Q: A tryptophan on one of the target's strands lies against the binder, with tyrosines and basic side chains nearby. The target is a PadR family transcriptional regulator from Draconibacterium, possibly just one domain of it, and the binder is a 91-residue minibinder.

The target sequence: MHKISKELMGASSIPIILSILKKGDSYGYQIMGQLRELSKGRIEWKEGSLYPVLKKLENAGLIKSYWKIEGSQRPRKYYKLLDKGGKALKREKDDWDLMQSIFIKLWDTQESST

The starting binder: SEEEEEEDLEEEFEYLMEQFDYMEEKADKLENPAELRARILKAYRLFVILKQNKDEDEETREKLYKRFKKALKDLKKAFEEEIEAEEEEED

Predicted complex (target, then binder):
């Protein structure tokens, strides 16, 4: 099974996290689970990889955290996308859309014979 | 400083909650999750009291800080014991 490079995973972590939080507030393990599901188990964050990025995003004012007590009577730390984070996500999406469009054009020259 | 030490303990509590979230999502492997939850709630209550009483006198805050530090140490030990028990059951 092929794994994506650490460099590509690192570059994609911010837009992935911000995209997940744009859909709704979430907590660290839930964020990790969503990526695993979206990738059909092919891509997973390790705990040591995700939480430092979340801290950087919060320190930069792109997200915030808050404690919420679930019905299990225990606290859980949730993350919420902030307005500055939404603007940053738009820039990330535009950049990734540009790169994808370039790759599609370059690779489509080899798909003409179906 | 005391503010930096308090922030370090708060980050350790946050780290332990992240570890518990991971273990709880695999919860059918935990031997005694109720004990962990009780220790989490104890530590959380002290965490909240510290956050709400930042302007209290130094002696009062030092006593609360020591109680929070002990609660975290006990919680961390309980986590380590639960992880070891889970690994033995998988064998």
């Amino acid at each position: 099974m092929h794994k994506i490079s650490k460099e590509l995973m690192g570059a994609s972590s911010i837009p992935i996290i911000l995209s997940i939080l744009k859909k709704g507030d979430s907590y660290g393990y839930q964020i990790m689970g969503q990526l695993r599901e979206l990738s059909k188990g092919r891509i997973e964050w390790k705990e040591g990889s995700l939480y430092p990025v979340l801290k950087k995003l919060e320190n930069a004012g792109l997200i915030k955290s808050y404690w919420k007590i679930e019905g299990s009577q225990r606290p859980r730390k949730y993350y919420k996308l902030l307005d500055k984070g939404g603007k940053a996500l738009k820039r990330e999406k535009d950049d990734w859309d540009l790169m994808q469009s370039i790759f599609i054009k370059l690779w489509d020259t080899q798909e003409s014979s179906t | 400083s005391e503010e930096e030490e308090e922030e370090d303990l708060e980050e350790e509590f946050e780290y332990l909650m992240e570890q518990f979230d991971y273990m709880e999502e695999k919860a059918d492997k935990l031997e005694n999750p109720a004990e962990l939850r009780a220790r989490i709630l104890k530590a959380y209550r002290l965490f909240v009291i510290l956050k709400q009483n930042k302007d209290e006198d130094e002696e009062t805050r030092e006593k609360l800080y020591k109680r929070f530090k002990k609660a975290l140490k006990d919680l961390k030990k309980a986590f380590e014991e639960e992880i070891e028990a889970e690994e033995e059951e998988e064998d």

What kind of evidence is there about this pair?

A: Every structure and binding effect described here is computed, and none is measured. In the starting model, the binder's first two helices meet the target, including that tryptophan, W67. Each variant is compared with the running best, initially the starting design.

Q: Binder F20, in the first helix, rests against target R74. What does F20Y do?

A: Predicted binding is essentially unchanged, so F20 stays. Tyrosine lies against R74 just as phenylalanine does, and its hydroxyl appears to add nothing useful.

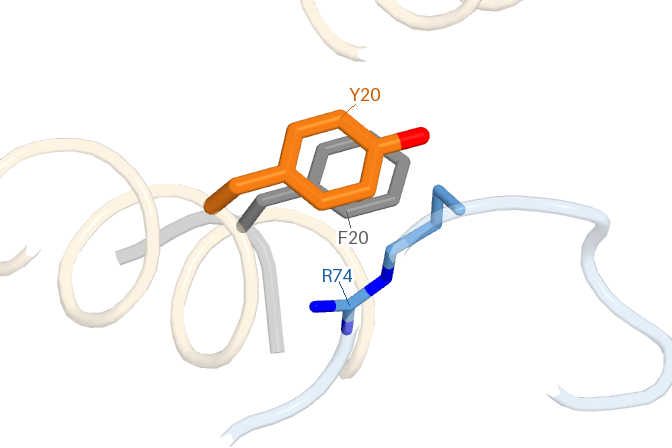
F20Y beside target R74, with the old side chain in gray, the new one in orange and target residues in blue. These views use one predicted model apiece and draw its polar contacts as dashes; the text counts only contacts that most of the models share.

Q: Binder D21 forms salt bridges with target R74 and R76 and also packs against R76. What about D21W?

A: Expected affinity stays about level, and the substitution is not kept. The binder shifts, and the tryptophan packs along target R74, P75 and R76, hydrogen bonding to the P75 backbone. Binder Y15 gains packing on target E47 and Y51, while binder F13 leaves W67. The gains and losses may roughly cancel.

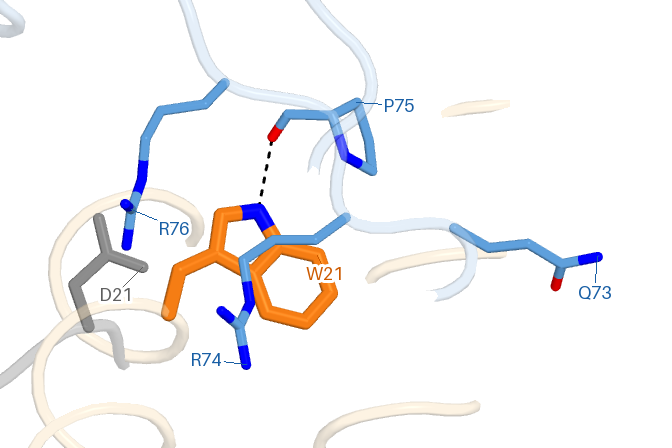
D21W with target Q73, R74, P75 and R76, the old binder superposed on the new pose.

Q: Binder E11 pairs with target K55. What happens when E11Q removes the charge?

A: There is no appreciable change in predicted binding, and E11 remains. Glutamine only grazes K55, which suggests that this salt bridge contributes little.

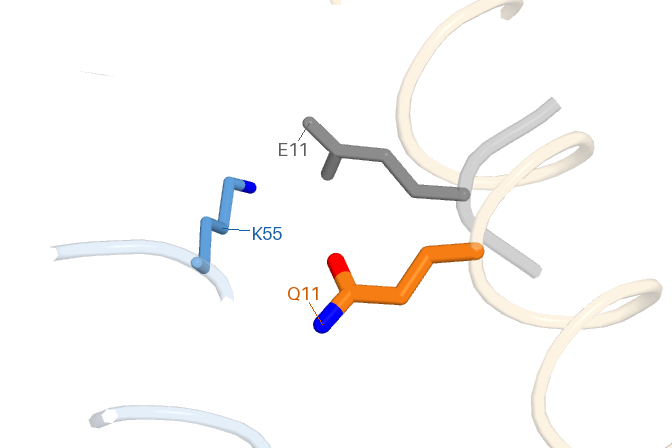
E11Q near target K55.

Q: In the second helix, binder I40 sits against target P75. How does I40K fare?

A: It is predicted to destabilize the complex and is dropped. The variant has no reliable modelled pose, so its contacts cannot be described. Plausibly, a branched nonpolar side chain suits the proline ring better than a positive charge placed near the target's arginines.

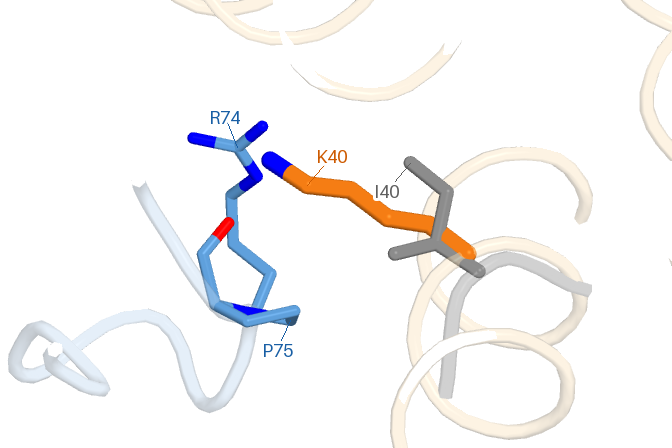
I40K near target R74 and P75, the variant superposed on the earlier design's pose.

Q: Binder R37, also in the second helix, just brushes target S72. What follows from R37D?

A: Predicted binding is greatly improved, and this becomes the running best. The aspartate forms a salt bridge with target R74 and the binder repositions. Binder D21 gives up R74 and hydrogen bonds to target Y51, while binder Y22 and E24 gain packing on target M32 and Y29, respectively. The likely reason is that a positive charge near a basic patch has become a complementary negative one.

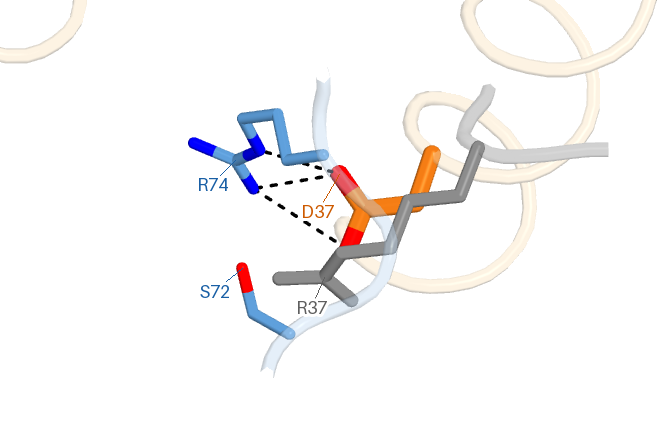
R37D with target S72 and R74.

Q: Binder Y15, in the first helix, has no persistent contact with the target. Does Y15R matter?

A: It is expected to enhance affinity, and it joins R37D in the running best. The arginine has no persistent contact in this model either, so the contacts do not explain the gain.

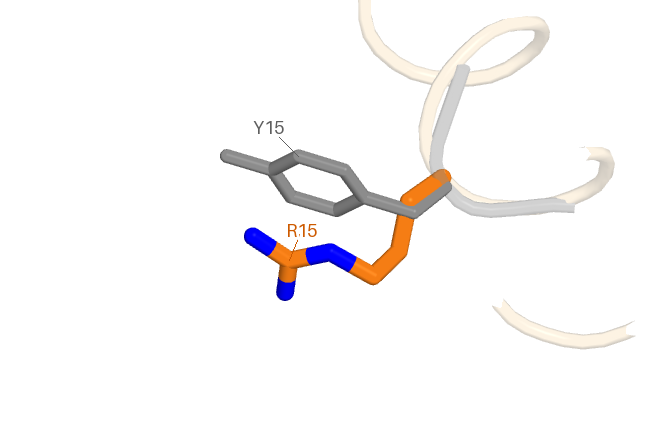
Y15R, with no target residue close enough to be drawn.

Q: Binder F13 packs against target W67. What is the effect of F13L?

A: Predicted binding is sharply reduced, so F13 stays. No dependable pose emerges for the variant. Leucine is still hydrophobic, but it may be a poor replacement for a broad, flat ring against tryptophan.

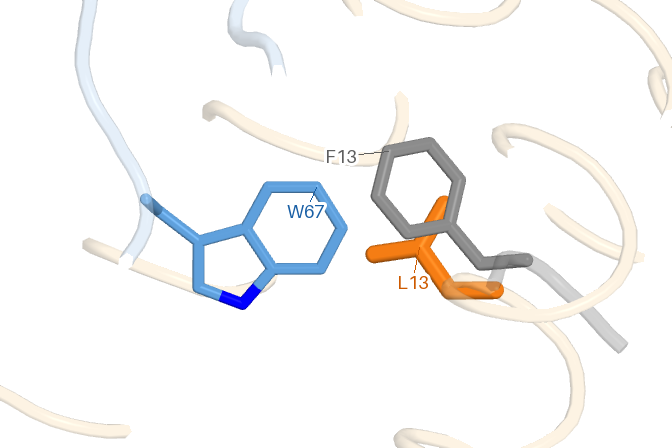
F13L beside target W67.

Q: Binder E24 lies against target Y29 and forms salt bridges with R74 and R76. What about E24Y?

A: This is expected to hurt considerably and is not carried forward. Tyrosine packs on R74 but replaces neither the salt bridges nor the Y29 contact. Binder D21 also loses target G28, and binder E25 loses M32 and G33. The arginine pair probably needs an acidic partner here more than it needs a ring.

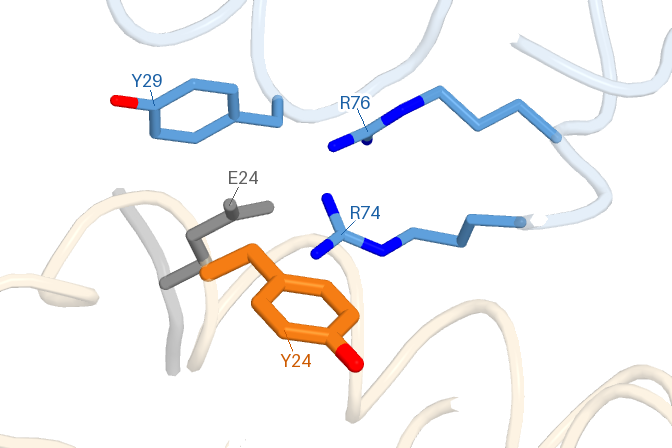
E24Y with target Y29, R74 and R76.

Q: Binder E14 makes a salt bridge with target K77. How does E14L compare?

A: It is predicted to destabilize the complex severely, and E14 is retained. Leucine packs against target Y51, W67 and K77, but the salt bridge is gone, as are binder D21's contact with G28 and Y22's with M32. The added nonpolar contact apparently cannot make up for leaving the lysine without this partner.

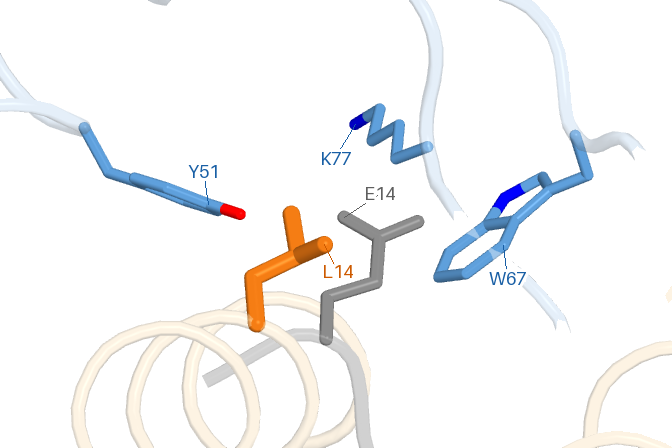
E14L among target Y51, W67 and K77.

Q: And E14Y, which replaces the same partner of K77 with an aromatic side chain?

A: Again predicted binding is much reduced, and the glutamate stays. This variant cannot be placed on the target with confidence. Both replacements remove the negative charge, which points to the K77 pairing as what matters, though tyrosine's bulk could add to the problem.

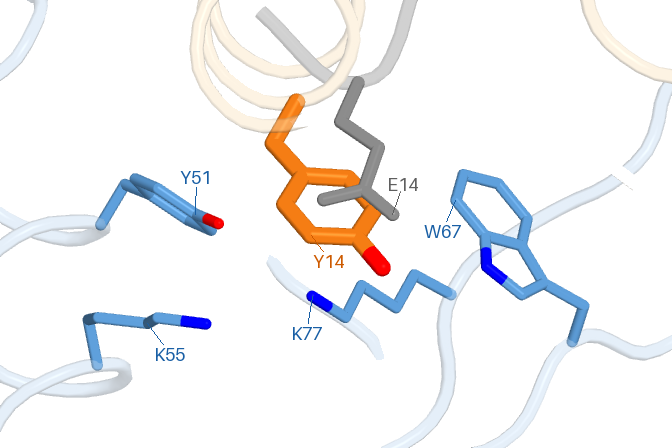
E14Y with target Y51, K55, W67 and K77.

Q: From the second helix, binder F47 touches target W67. What does F47W do?

A: It is expected to reduce affinity and is set aside. The larger ring still packs on W67 but finds no new partner. It may fit the available space less well, although the contacts alone do not show why.

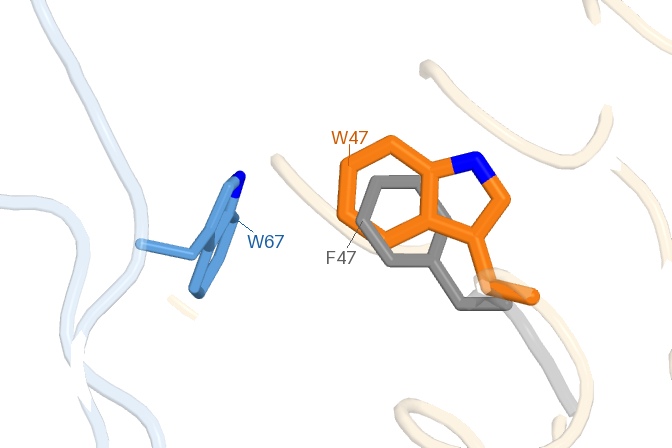
F47W beside target W67.

Q: Binder E18, in the first helix, rests on target Y51. What comes of E18F?

A: The substitution is predicted to stabilize the complex, and the running best now carries it along with R37D and Y15R. The ring keeps Y51 and also reaches target G28, Y29, M32 and E47. The binder shifts, bringing its E10 into a hydrogen bond and packing with W67 and a salt bridge with K77, while binder M17 leaves W67 and D21 leaves G28 and Y51. Phenylalanine likely suits this largely nonpolar patch better than a carboxylate does, especially with the target's acidic E47 nearby.

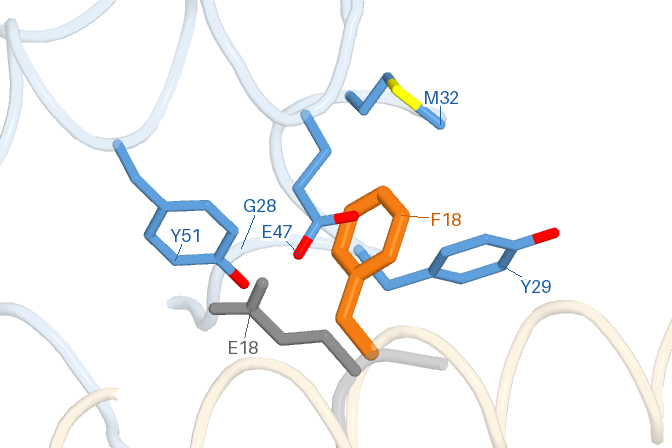
E18F with target G28, Y29, M32, E47 and Y51, the old binder superposed on the new pose.

Q: Binder Y44, in the second helix, covers target I69 and P75. What about Y44H?

A: Predicted binding is reduced, so Y44 is kept. Histidine touches the same residues, but its smaller, more polar ring probably covers these nonpolar side chains less effectively.

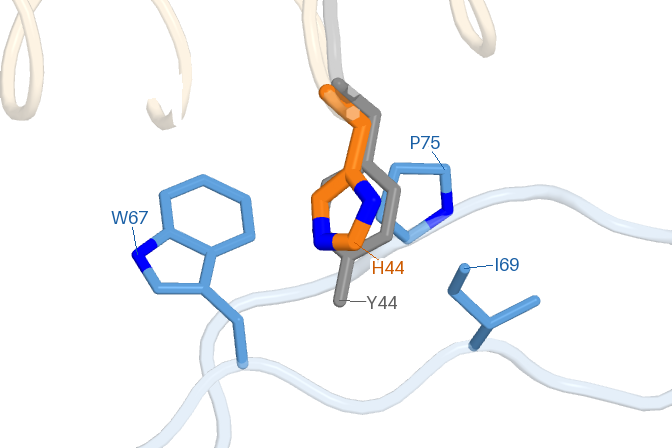
Y44H with target W67, I69 and P75.

Q: Binder F47 still lies against target W67. How does F47Y turn out?

A: A large loss of affinity is expected, and F47 remains. Tyrosine packs on W67 and hydrogen bonds to it. Binder M17 regains W67 and F18 reaches target L50 and L54, but binder E10 loses its hold on W67 and K77. The new hydrogen bond may come at E10's expense. Taken with F47W, this suggests the position tolerates added bulk or polarity poorly.

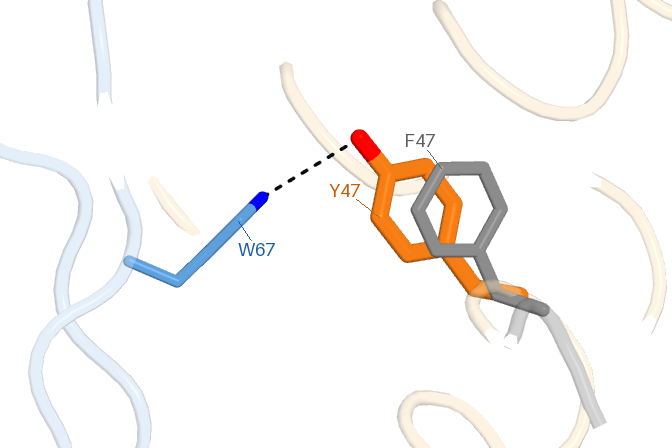
F47Y beside target W67, the old binder superposed on the new pose.

Q: Binder P33, in the second helix, makes no lasting contact with the target. What is the result of P33K?

A: It is predicted to destabilize the complex greatly and is discarded. Lysine makes no lasting contact either, yet the interface rearranges: binder E10 loses W67 and K77, E14 pairs with target K55, and M17 packs on W67 and P75. The effect seems indirect. Proline may help set the geometry of its helix, or the added positive charge may be unwelcome, but the contacts do not settle it.

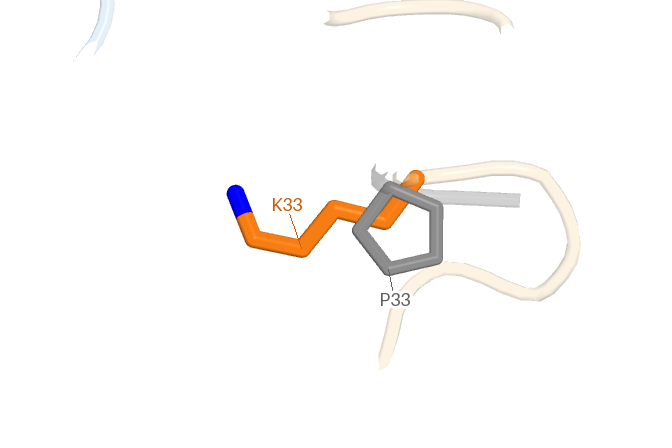
P33K, with the old binder superposed on the new pose and no target residue close enough to be drawn.

Q: Binder F13 continues to pack on target W67. What does F13L do now that E18F is present?

A: It is expected to hurt, though less than before, and F13 stays. This time leucine is modelled against W67. F18 may help hold the binder in place, but on both backgrounds the aromatic ring seems the better match for tryptophan.

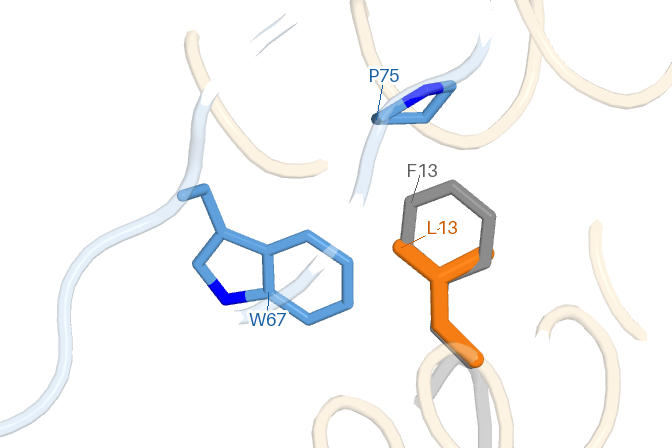
F13L with target W67 and P75.

Q: Which design is the best overall?

A: The one carrying R37D, Y15R and E18F. Its predicted binding is greatly improved over the start, and its interface is modelled with confidence. In this model, binder R15 packs on target E47 and Y51 and forms a salt bridge with E47, contacts it lacks when first introduced.

The final sequence: SEEEEEEDLEEEFERLMFQFDYMEEKADKLENPAELDARILKAYRLFVILKQNKDEDEETREKLYKRFKKALKDLKKAFEEEIEAEEEEED

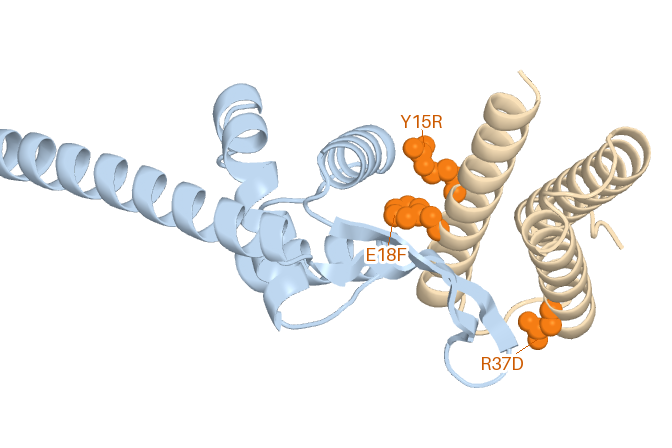
The whole final complex, with the target in pale blue, the binder in pale orange and side chains that differ from the start as orange spheres.

Q: What does this target want from a binder?

A: The predictions favor nonpolar packing combined with well-placed acids. Target W67 is best met by phenylalanine at binder positions 13 and 47. The patch around target Y29, M32 and Y51 favors phenylalanine at 18, while target P75 favors isoleucine at 40 and, together with I69, tyrosine at 44.

For the target's basic residues, the predictions favor glutamate at binder position 14 facing K77, and glutamate at 24 and aspartate at 37 facing R74. Arginine is preferred at 15, near target E47, and proline at 33 is worth keeping despite its lack of contact. Binder positions 11, 20 and 21 tolerate the substitutions tried on the starting design.

The predictions argue against trading the acids at 14 and 24 for nonpolar or aromatic side chains, putting positive charge at 33, 37 or 40, shrinking the rings at 13 and 44, or making the ring at 47 larger or more polar.